# Fitting an antibody Fv to a phenylacetic acid degradation protein

The site on this Hyphomonadaceae phenylacetic acid degradation protein is made largely of strands and loops, with arginines and lysines interspersed among glutamates. A binder must satisfy neighbouring charges of both signs and replace the hydrogen bonds that water makes to exposed backbone.

Target sequence: MTAMTARVRFDGRQEFANPAGYVQGGFLSAMLDDTMGMLAAVKMKGRAMPSTIDLHTTFVRPVRVGEIEVAARIRNVGRQIIFADAVLFDKRGKEAARSLASLAINPMKAPAK

Starting Fv: VH: QVQLKQSDAELVKPGASVKISCKASGYSYDDEVIHWVKQKPEQGLDWIGYINVSKGYVKYNEKFKDKVTLTADKSSSTASMHLNSLTSEDSAVYFCKRYEDDVGYWGQGTTLTVSS VL: DILMTQSHKFMSTSVGDRVSITCKASQDIYDDLAWYQQKPGRSPKVLIYSASKRHTGVPDRFTGSGSGTDFTLTISNVQSEDLTDYFCQQDHQLPQTFGVGTKLELK

The predicted pose of the binder on its target:
Amino acid sequence: MTAMTARVRFDGRQEFANPAGYVQGGFLSAMLDDTMGMLAAVKMKGRAMPSTIDLHTTFVRPVRVGEIEVAARIRNVGRQIIFADAVLFDKRGKEAARSLASLAINPMKAPAK
Amino acid sequence: QVQLKQSDAELVKPGASVKISCKASGYSYDDEVIHWVKQKPEQGLDWIGYINVSKGYVKYNEKFKDKVTLTADKSSSTASMHLNSLTSEDSAVYFCKRYEDDVGYWGQGTTLTVSS
Amino acid sequence: DILMTQSHKFMSTSVGDRVSITCKASQDIYDDLAWYQQKPGRSPKVLIYSASKRHTGVPDRFTGSGSGTDFTLTISNVQSEDLTDYFCQQDHQLPQTFGVGTKLELK
């Protein structure tokens, strides 16, 4: 299977950080999920709005405020489910988190989120 | 502590290509990232990009994306920078560097001279 | 790109003096600033990381201060070996960017 990929830059802002200046894991998971969801939506060419069914995130090192980059790829496109994974890199290029996700394929009708 | 050893100085002709290497030695964690920096006298320092050695993930400064290709060999802990279509503007000292606990450690530098 | 400005390319001082080298960022970089010393023909050597943290083995006379956009490297009791180049670097956003450097000279 030929993988489809995306790279998205995020600003790891202080508002997302704990008092020690580390971006909270929930926001990191949201960046990973958003990137995979956007990639899945692009893969469907606007015919469907993918919805995350599950998201499994592994945190491997803390992330300071600053630049964050997420690289996502489509692993498989089934009839009803898209499987994707993603890696989150800190401002120095080190892997700080990774995720696996499955996304339901929902046919496009009225705008839905 | 980790030491970075770069390849020897190069004297090359305009239009040629060159590969500058950077080998990490000493204790290292499995998530090695090598950054590259160009230094010209009087023009200061320019960040070129990085390569995440284990993931093969590369990020370029837009200024260098058509000039530079970064590669790595995980088994030898060696990162390499390939510069193409050399001109006199590429004459500089090139450094690799890595981070450990927020501290940037630099290689000794590789002088590239592009001369006709 | 984040512009790093060192307003003085040269500064004159005497052995034993106190000197302060400044660096300004064009936007908030929090504490993501490092100070490097570089002697002619050599690679940069880290003095200060995270704006104010002294690297192991760096003499106590080197002090980093500031946060946000305004940063200072202070050298107290200047020694003859300190009469060389100093530059700042931000790594808050890519590309990493550098000050043009300040050369510390004997008056």
């Amino acid at each position: 299977m030929t993988a489809m990929t995306a790279r998205v830059r995020f600003d790891g802002r202080q508002e997302f950080a704990n008092p020690a200046g580390y971006v909270q894991g929930g926001f990191l998971s949201a960046m990973l999920d958003d990137t995979m969801g956007m990639l899945a939506a692009v893969k469907m060419k606007g015919r469907a709005m993918p919805s995350t069914i599950d998201l499994h995130t592994t945190f491997v090192r803390p992330v300071r405020v600053g630049e964050i980059e997420v690289a996502a790829r489509i692993r498989n496109v089934g009839r009803q489910i898209i499987f994707a994974d993603a890696v989150l890199f800190d401002k120095r290029g080190k892997e700080a988190a990774r995720s696996l996700a499955s996304l339901a394929i929902n046919p496009m009708k009225a705008p839905a989120k | 502590q980790v030491q970075l050893k770069q390849s020897d100085a190069e004297l090359v002709k305009p239009g040629a290509s060159v590969k500058i290497s950077c080998k990490a030695s000493g204790y290292s964690y499995d998530d090695e990232v090598i950054h590259w920096v160009k230094q010209k006298p009087e023009q200061g320092l320019d960040w070129i990009g990085y390569i995440n050695v284990s993931k093969g993930y590369v990020k370029y400064n837009e200024k260098f994306k058509d000039k530079v290709t970064l590669t790595a060999d995980k088994s030898s802990s060696t990162a390499s920078m390939h510069l193409n279509s050399l001109t006199s503007e590429d004459s500089a000292v090139y450094f690799c560097k890595r981070y450990e606990d927020d501290v940037g450690y630099w290689g000794q530098g590789t002088t590239l001279t592009v001369s006709s | 790109d984040i512009l790093m400005t060192q307003s003085h390319k040269f500064m004159s001082t005497s052995v034993g003096d106190r000197v302060s080298i400044t660096c300004k960022a064009s936007q908030d970089i929090y504490d993501d600033l490092a100070w490097y010393q570089q002697k002619p023909g050599r690679s940069p050597k880290v003095l200060i990381y995270s704006a104010s943290k002294r690297h192991t083995g760096v003499p106590d006379r080197f002090t980093g201060s500031g946060s946000g956009t305004d940063f200072t490297l202070t050298i107290s009791n200047v020694q003859s070996e300190d009469l060389t180049d100093y530059f700042c670097q931000q790594d808050h956003q890519l590309p990493q960017t550098f000050g043009v450097g300040t050369k510390l000279e004997l008056k």

All structures and binding effects here are computed, not measured. Binder residues carry HC or LC for heavy or light chain, and unprefixed residues are the target's. Numbering runs sequentially along each chain.

## 1. HC N52F

HC N52, in CDR-H2, hydrogen-bonds to the backbone of G93. Swap in HC N52F and predicted binding is far weaker than for the starting design, which remains the current lead. The model cannot place the phenylalanine with confidence. The ring lacks the amide's hydrogen bond and may also be too bulky.

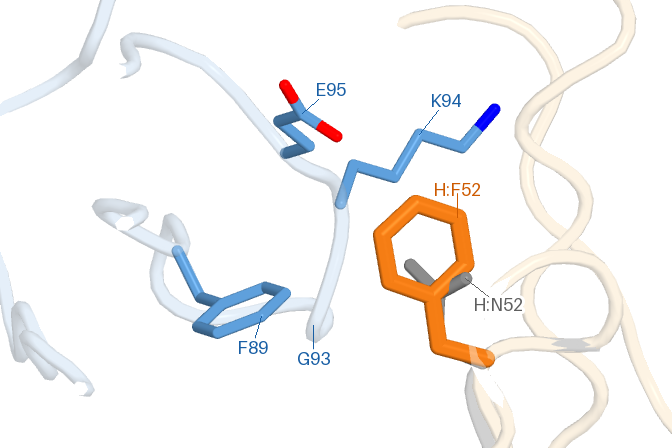
HC N52F near F89, G93, K94 and E95, with the old side chain gray, the new one orange and target residues blue. In every panel, a dashed line is a polar contact in that particular model; only those that persist from model to model count as bonds in the text.

## 2. LC L94M

LC L94, in CDR-L3, rests against E67 and bonds to it through its own backbone. With LC L94M, predicted binding improves, making this the current lead. Methionine keeps those contacts, adds a backbone bond to R9 and reaches K91 and R92, probably helped by its longer, flexible chain.

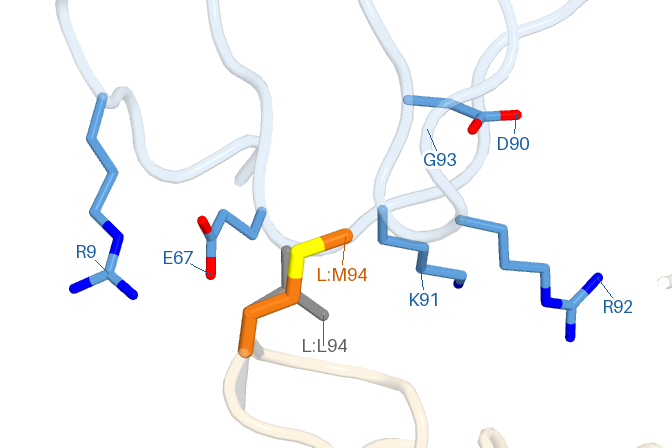
LC L94M beside R9, E67, K91 and R92.

## 3. HC E32L, LC K53N, LC M94N

HC E32 and LC K53 have no stable contacts, while LC M94 touches R9, E67, K91 and R92. Predicted affinity is higher, and all three replacements carry forward into the current lead.

LC N94 gives up R9 and R92 but adds side-chain hydrogen bonds to E67 and the K91 backbone. Elsewhere, HC D30 gains a salt bridge to K94. The amide looks well matched to its polar surroundings, though the other two replacements could contribute without touching the target.

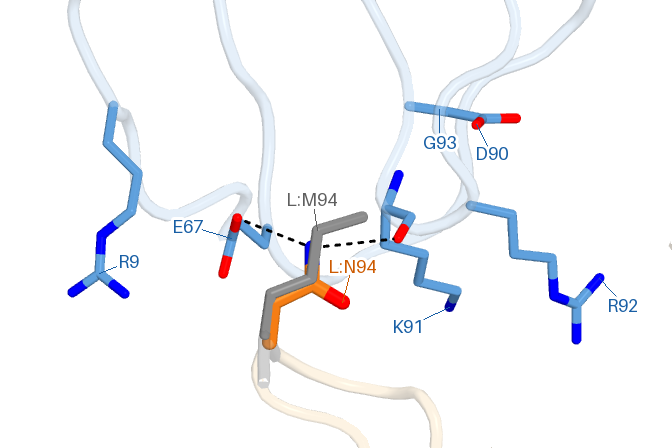
LC M94N beside R9, E67, K91 and R92.

## 4. HC V53I

HC V53 lies in CDR-H2 without consistently touching the target. Put isoleucine there and the Fv is predicted to bind much like the current lead, which stays. The extra carbon finds no partner.

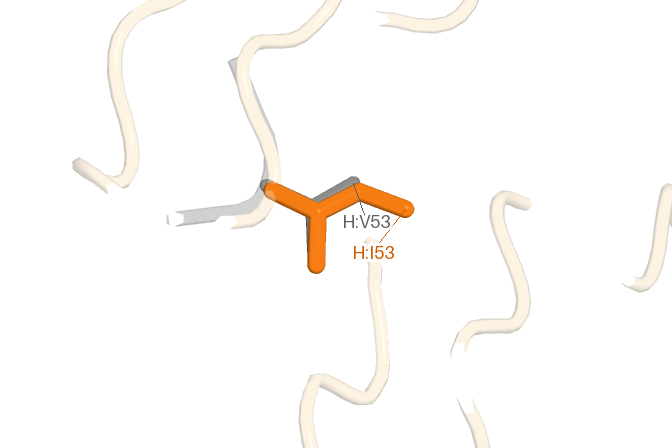
HC V53I, with no target residue close enough to draw.

## 5. HC V53I, HC S54D, LC Y30S

Neither HC position engages the target, while LC Y30 in CDR-L1 lies against Q14 and V65. The modelled outcome is essentially no change, and the current lead stands. Both HC residues stay uninvolved and the serine only grazes V65, suggesting that the ring contributes little.

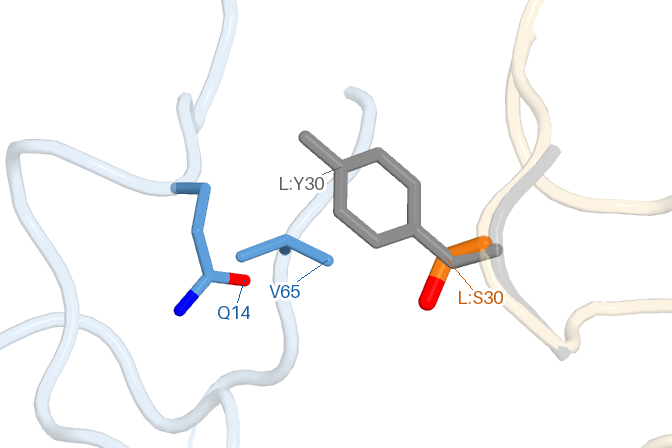
LC Y30S beside Q14 and V65.

## 6. HC S28T, HC S54D, LC Y30S

This candidate pairs the last two replacements with one at HC S28, a CDR-H1 residue without lasting contacts. Predicted affinity is similar, so none is kept. The threonine makes no stable contact, and losing the tyrosine's packing again seems tolerable.

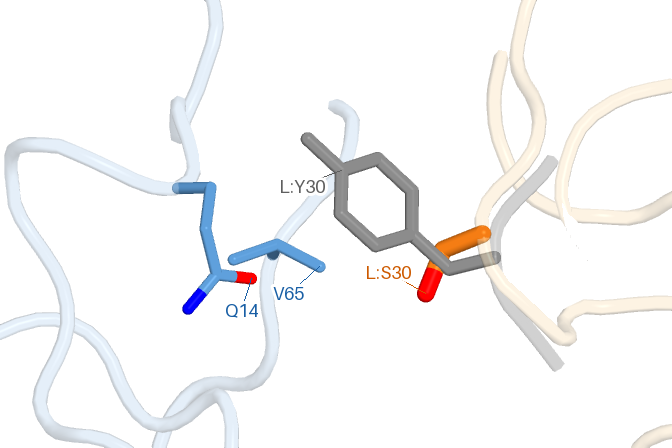
LC Y30S with Q14 and V65.

## 7. HC K59P, HC Y99H, LC D31G

HC K59 bridges E67 and E69, and LC D31 pairs with R64. HC Y99, in CDR-H3, lies against R92 and bonds to K94 through its backbone. Swap all three and predicted binding falls far below the current lead's.

Histidine packs against K91 and R92, but the K94 bond and all three salt bridges disappear. Proline may also distort CDR-H2. The lost charge pairs are a plausible cause, though the effects cannot be separated.

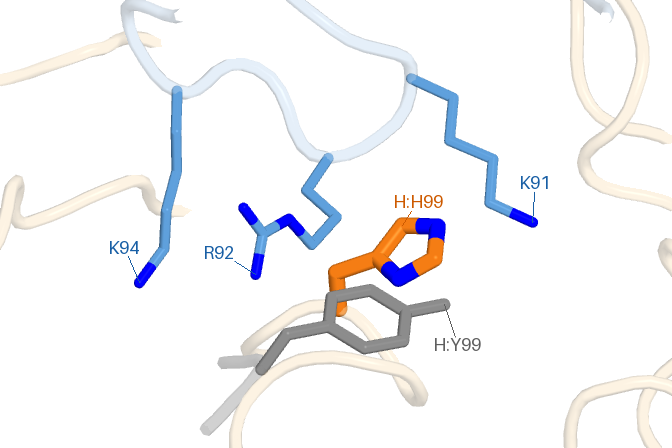
HC Y99H beside K91, R92 and K94.

## 8. HC Y50S, HC N52S, HC Y99D

These residues grip one target loop: HC Y50 covers R92 and G93, HC N52 bonds to G93, and HC Y99 meets R92 and K94. The computed outcome is a steep decline.

Neither serine holds a contact, the aspartate hardly reaches R92 despite its complementary charge, and CDR-H1 loses bonds to K94 and E95. Short side chains probably leave this loop unsupported.

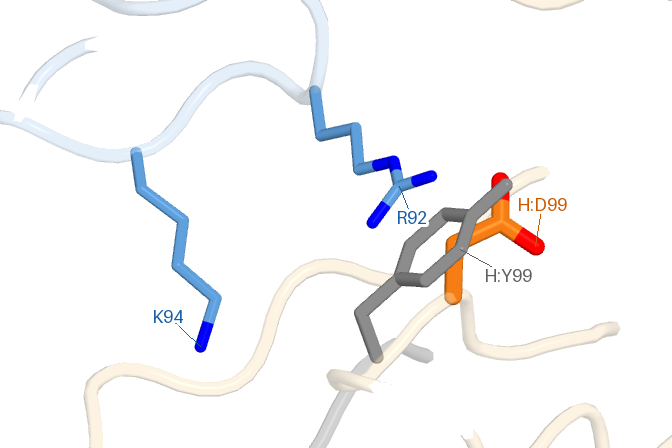
HC Y99D beside R92 and K94.

## 9. HC D30E, HC D101R, LC N94S

HC D30 pairs with R61 and K94, HC D101 has no stable partner, and LC N94 bonds to E67 and K91. Predicted affinity is comparable, leaving the current lead in place.

Glutamate preserves both salt bridges and the arginine finds no partner. Serine loses K91 but keeps both hydrogen bonds to E67, which may be enough.

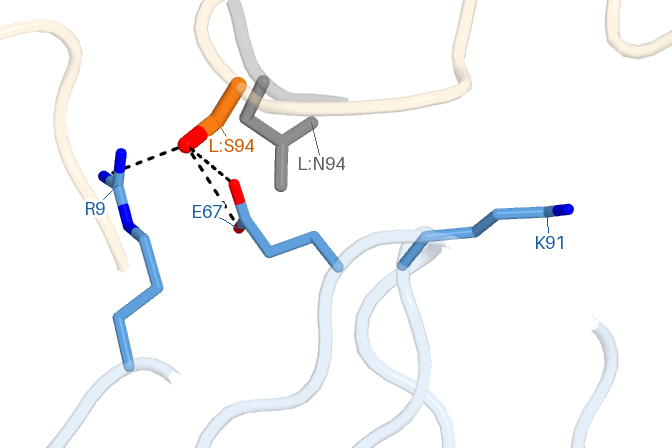
LC N94S beside R9, E67 and K91.

## 10. HC S28T

HC S28, which has no regular target contact, is now replaced alone. The resulting Fv is expected to bind like the current lead and is not kept. Threonine stays off the target, and added packing between HC D30 and R61 brings no evident benefit.

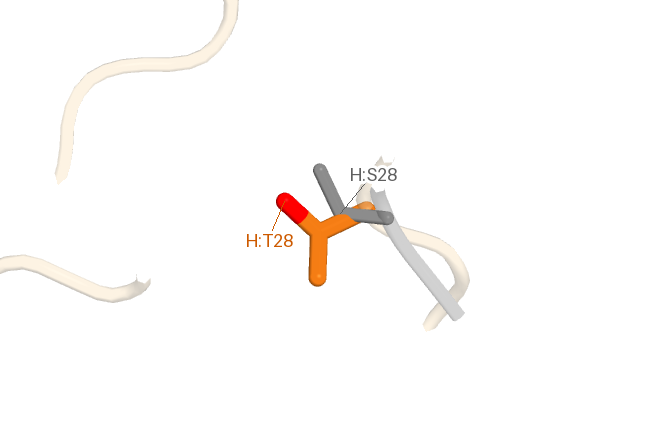
HC S28T, with no target residue within drawing range.

## 11. LC Y30E, LC D91Y, LC H92Y

LC Y30 touches Q14 and V65, and LC D91 forms a salt bridge with R92. LC H92 lies on V65 and G66, with a backbone bond to E67. Predicted binding declines.

LC E30 retains V65, and LC Y92 keeps the histidine's contacts while adding D11. LC Y91, however, packs against K91 instead, and R92 loses its salt bridges to both LC D91 and HC D102. That uncompensated arginine is my main suspect.

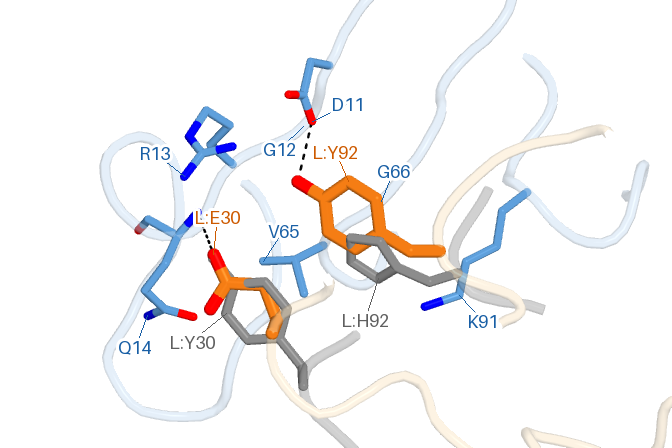
LC H92Y and LC Y30E near D11, Q14, V65, G66 and K91.

## 12. HC D30K, HC D102Y, LC Q93Y

HC D30 pairs with R61 and K94, HC D102 pairs with R92, and LC Q93 brushes E67. Predicted affinity is about level, and the current lead holds.

Those salt bridges vanish, but HC Y102 reaches Y22 and R64, and LC Y93 reaches D11 and E67. The new contacts may offset the losses, and LC D91 is still available to R92.

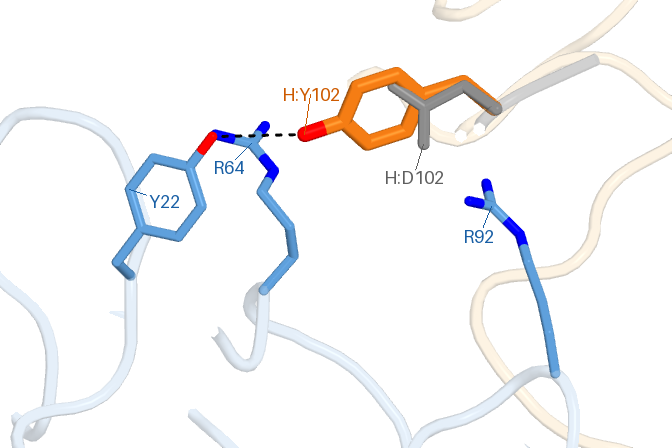
HC D102Y near Y22, R64 and R92.

## 13. LC N94L

The LC N94 side chain bonds to E67 and the K91 backbone. Swap the original leucine back in and the Fv is predicted to bind more weakly than the current lead.

Leucine retains the packing and backbone bond to E67 but cannot make either side-chain bond, and HC K59 loses its bridge to E67. This single replacement shows a modelled preference for asparagine over leucine, probably through hydrogen bonding.

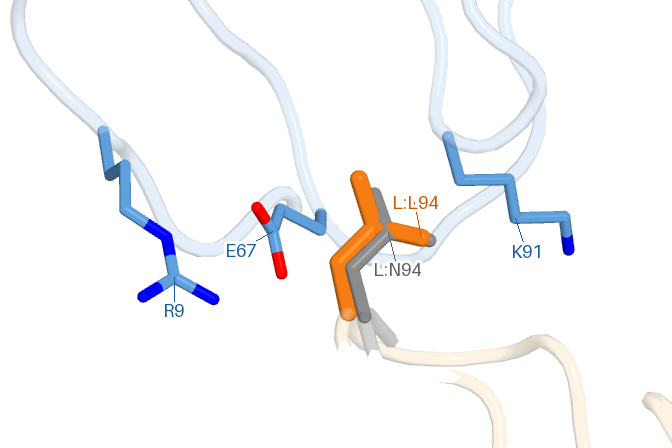
LC N94L beside R9, E67 and K91.

## 14. HC Y50F, HC N52M, HC Y57L

HC Y50 and HC N52 hold the loop at R92 and G93. HC Y57 spreads across R7, E69, A71 and F89, and hydrogen-bonds to E69. The outcome is a large predicted decline.

Phenylalanine keeps the loop contacts, but methionine trades the G93 bond for packing on F89, and leucine only skims the strands. Hydrophobic contact seems a poor substitute for these hydrogen bonds and the broad HC Y57 ring.

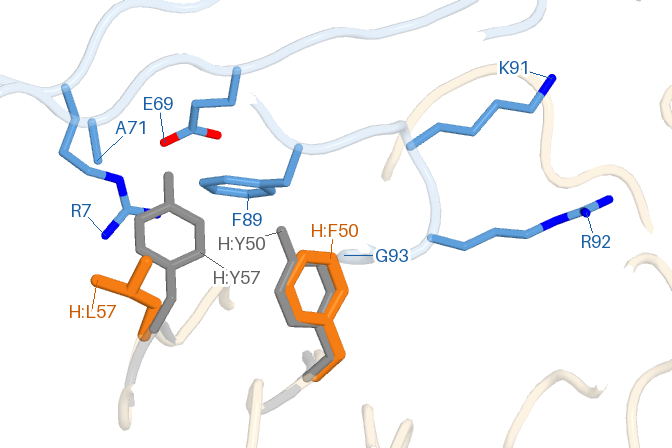
HC Y57L and HC Y50F near R7, E69, A71, F89, R92 and G93.

## 15. HC D31E, HC Y57K, HC D101R

HC D31 bonds to the E95 backbone, HC Y57 covers the strands, and HC D101 lacks a stable partner. Predicted affinity is lower.

Glutamate keeps its bond, and the arginine scarcely meets R92 and K94. Lysine pairs with E69 and touches F89, but loses A71 and brings positive charge near R7. Repulsion and reduced packing probably outweigh the new salt bridge.

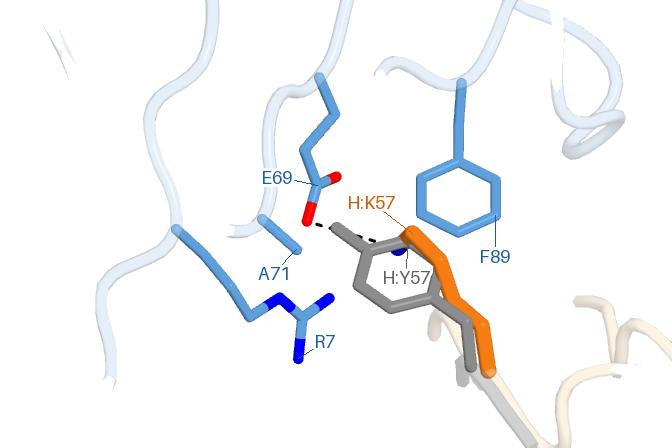
HC Y57K beside R7, E69, A71 and F89.

## 16. LC Y30S

LC Y30, lying against Q14 and V65, is replaced alone. The Fv is predicted to bind about as well as the current lead, which is retained. Serine keeps only a glancing contact with V65, so the ring appears dispensable.

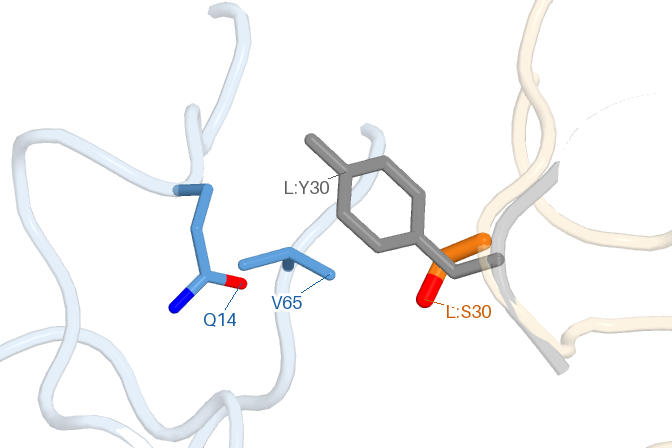
LC Y30S next to Q14 and V65.

## What this target wants

The best design is candidate 3, which differs from the start by HC E32L, LC K53N and LC L94N. Its interface is confidently modelled, and its predicted binding is far stronger than the starting Fv's.

Final Fv: VH: QVQLKQSDAELVKPGASVKISCKASGYSYDDLVIHWVKQKPEQGLDWIGYINVSKGYVKYNEKFKDKVTLTADKSSSTASMHLNSLTSEDSAVYFCKRYEDDVGYWGQGTTLTVSS VL: DILMTQSHKFMSTSVGDRVSITCKASQDIYDDLAWYQQKPGRSPKVLIYSASNRHTGVPDRFTGSGSGTDFTLTISNVQSEDLTDYFCQQDHQNPQTFGVGTKLELK

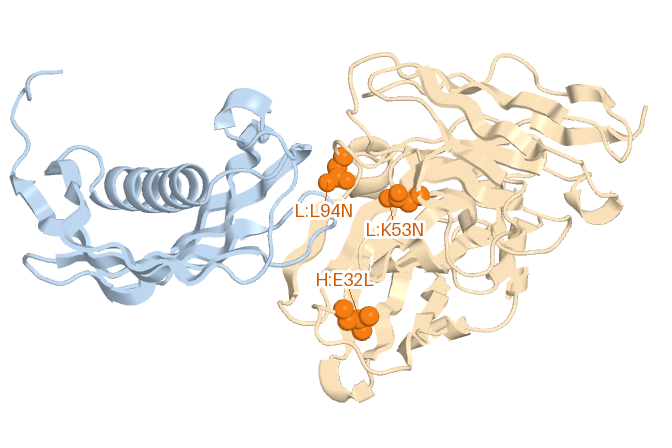
The final complex, with the target pale blue, the binder pale orange and side chains that differ from the start as orange spheres.

The predictions favor a close fit around the loop from K91 to E95. The clearest single-position evidence supports asparagine at HC 52, bonding to G93, and at LC 94, bonding to E67 and K91. At LC 94, methionine also outperforms leucine, and serine is tolerated in combination.

Combined replacements point, less certainly, to aromatic rings at HC 50 and HC 99 against R92, and to tyrosine at HC 57 across the strands. They also favor lysine at HC 59 for E67 and E69, and acids at LC 31 for R64 and LC 91 for R92. HC 28, HC 53, HC 54 and LC 30 tolerate the replacements tried.

The modelled results argue against large hydrophobes at HC 52, shrinking the residues that hold the loop, placing positive charge beside R7, and stripping R92 of both acidic partners.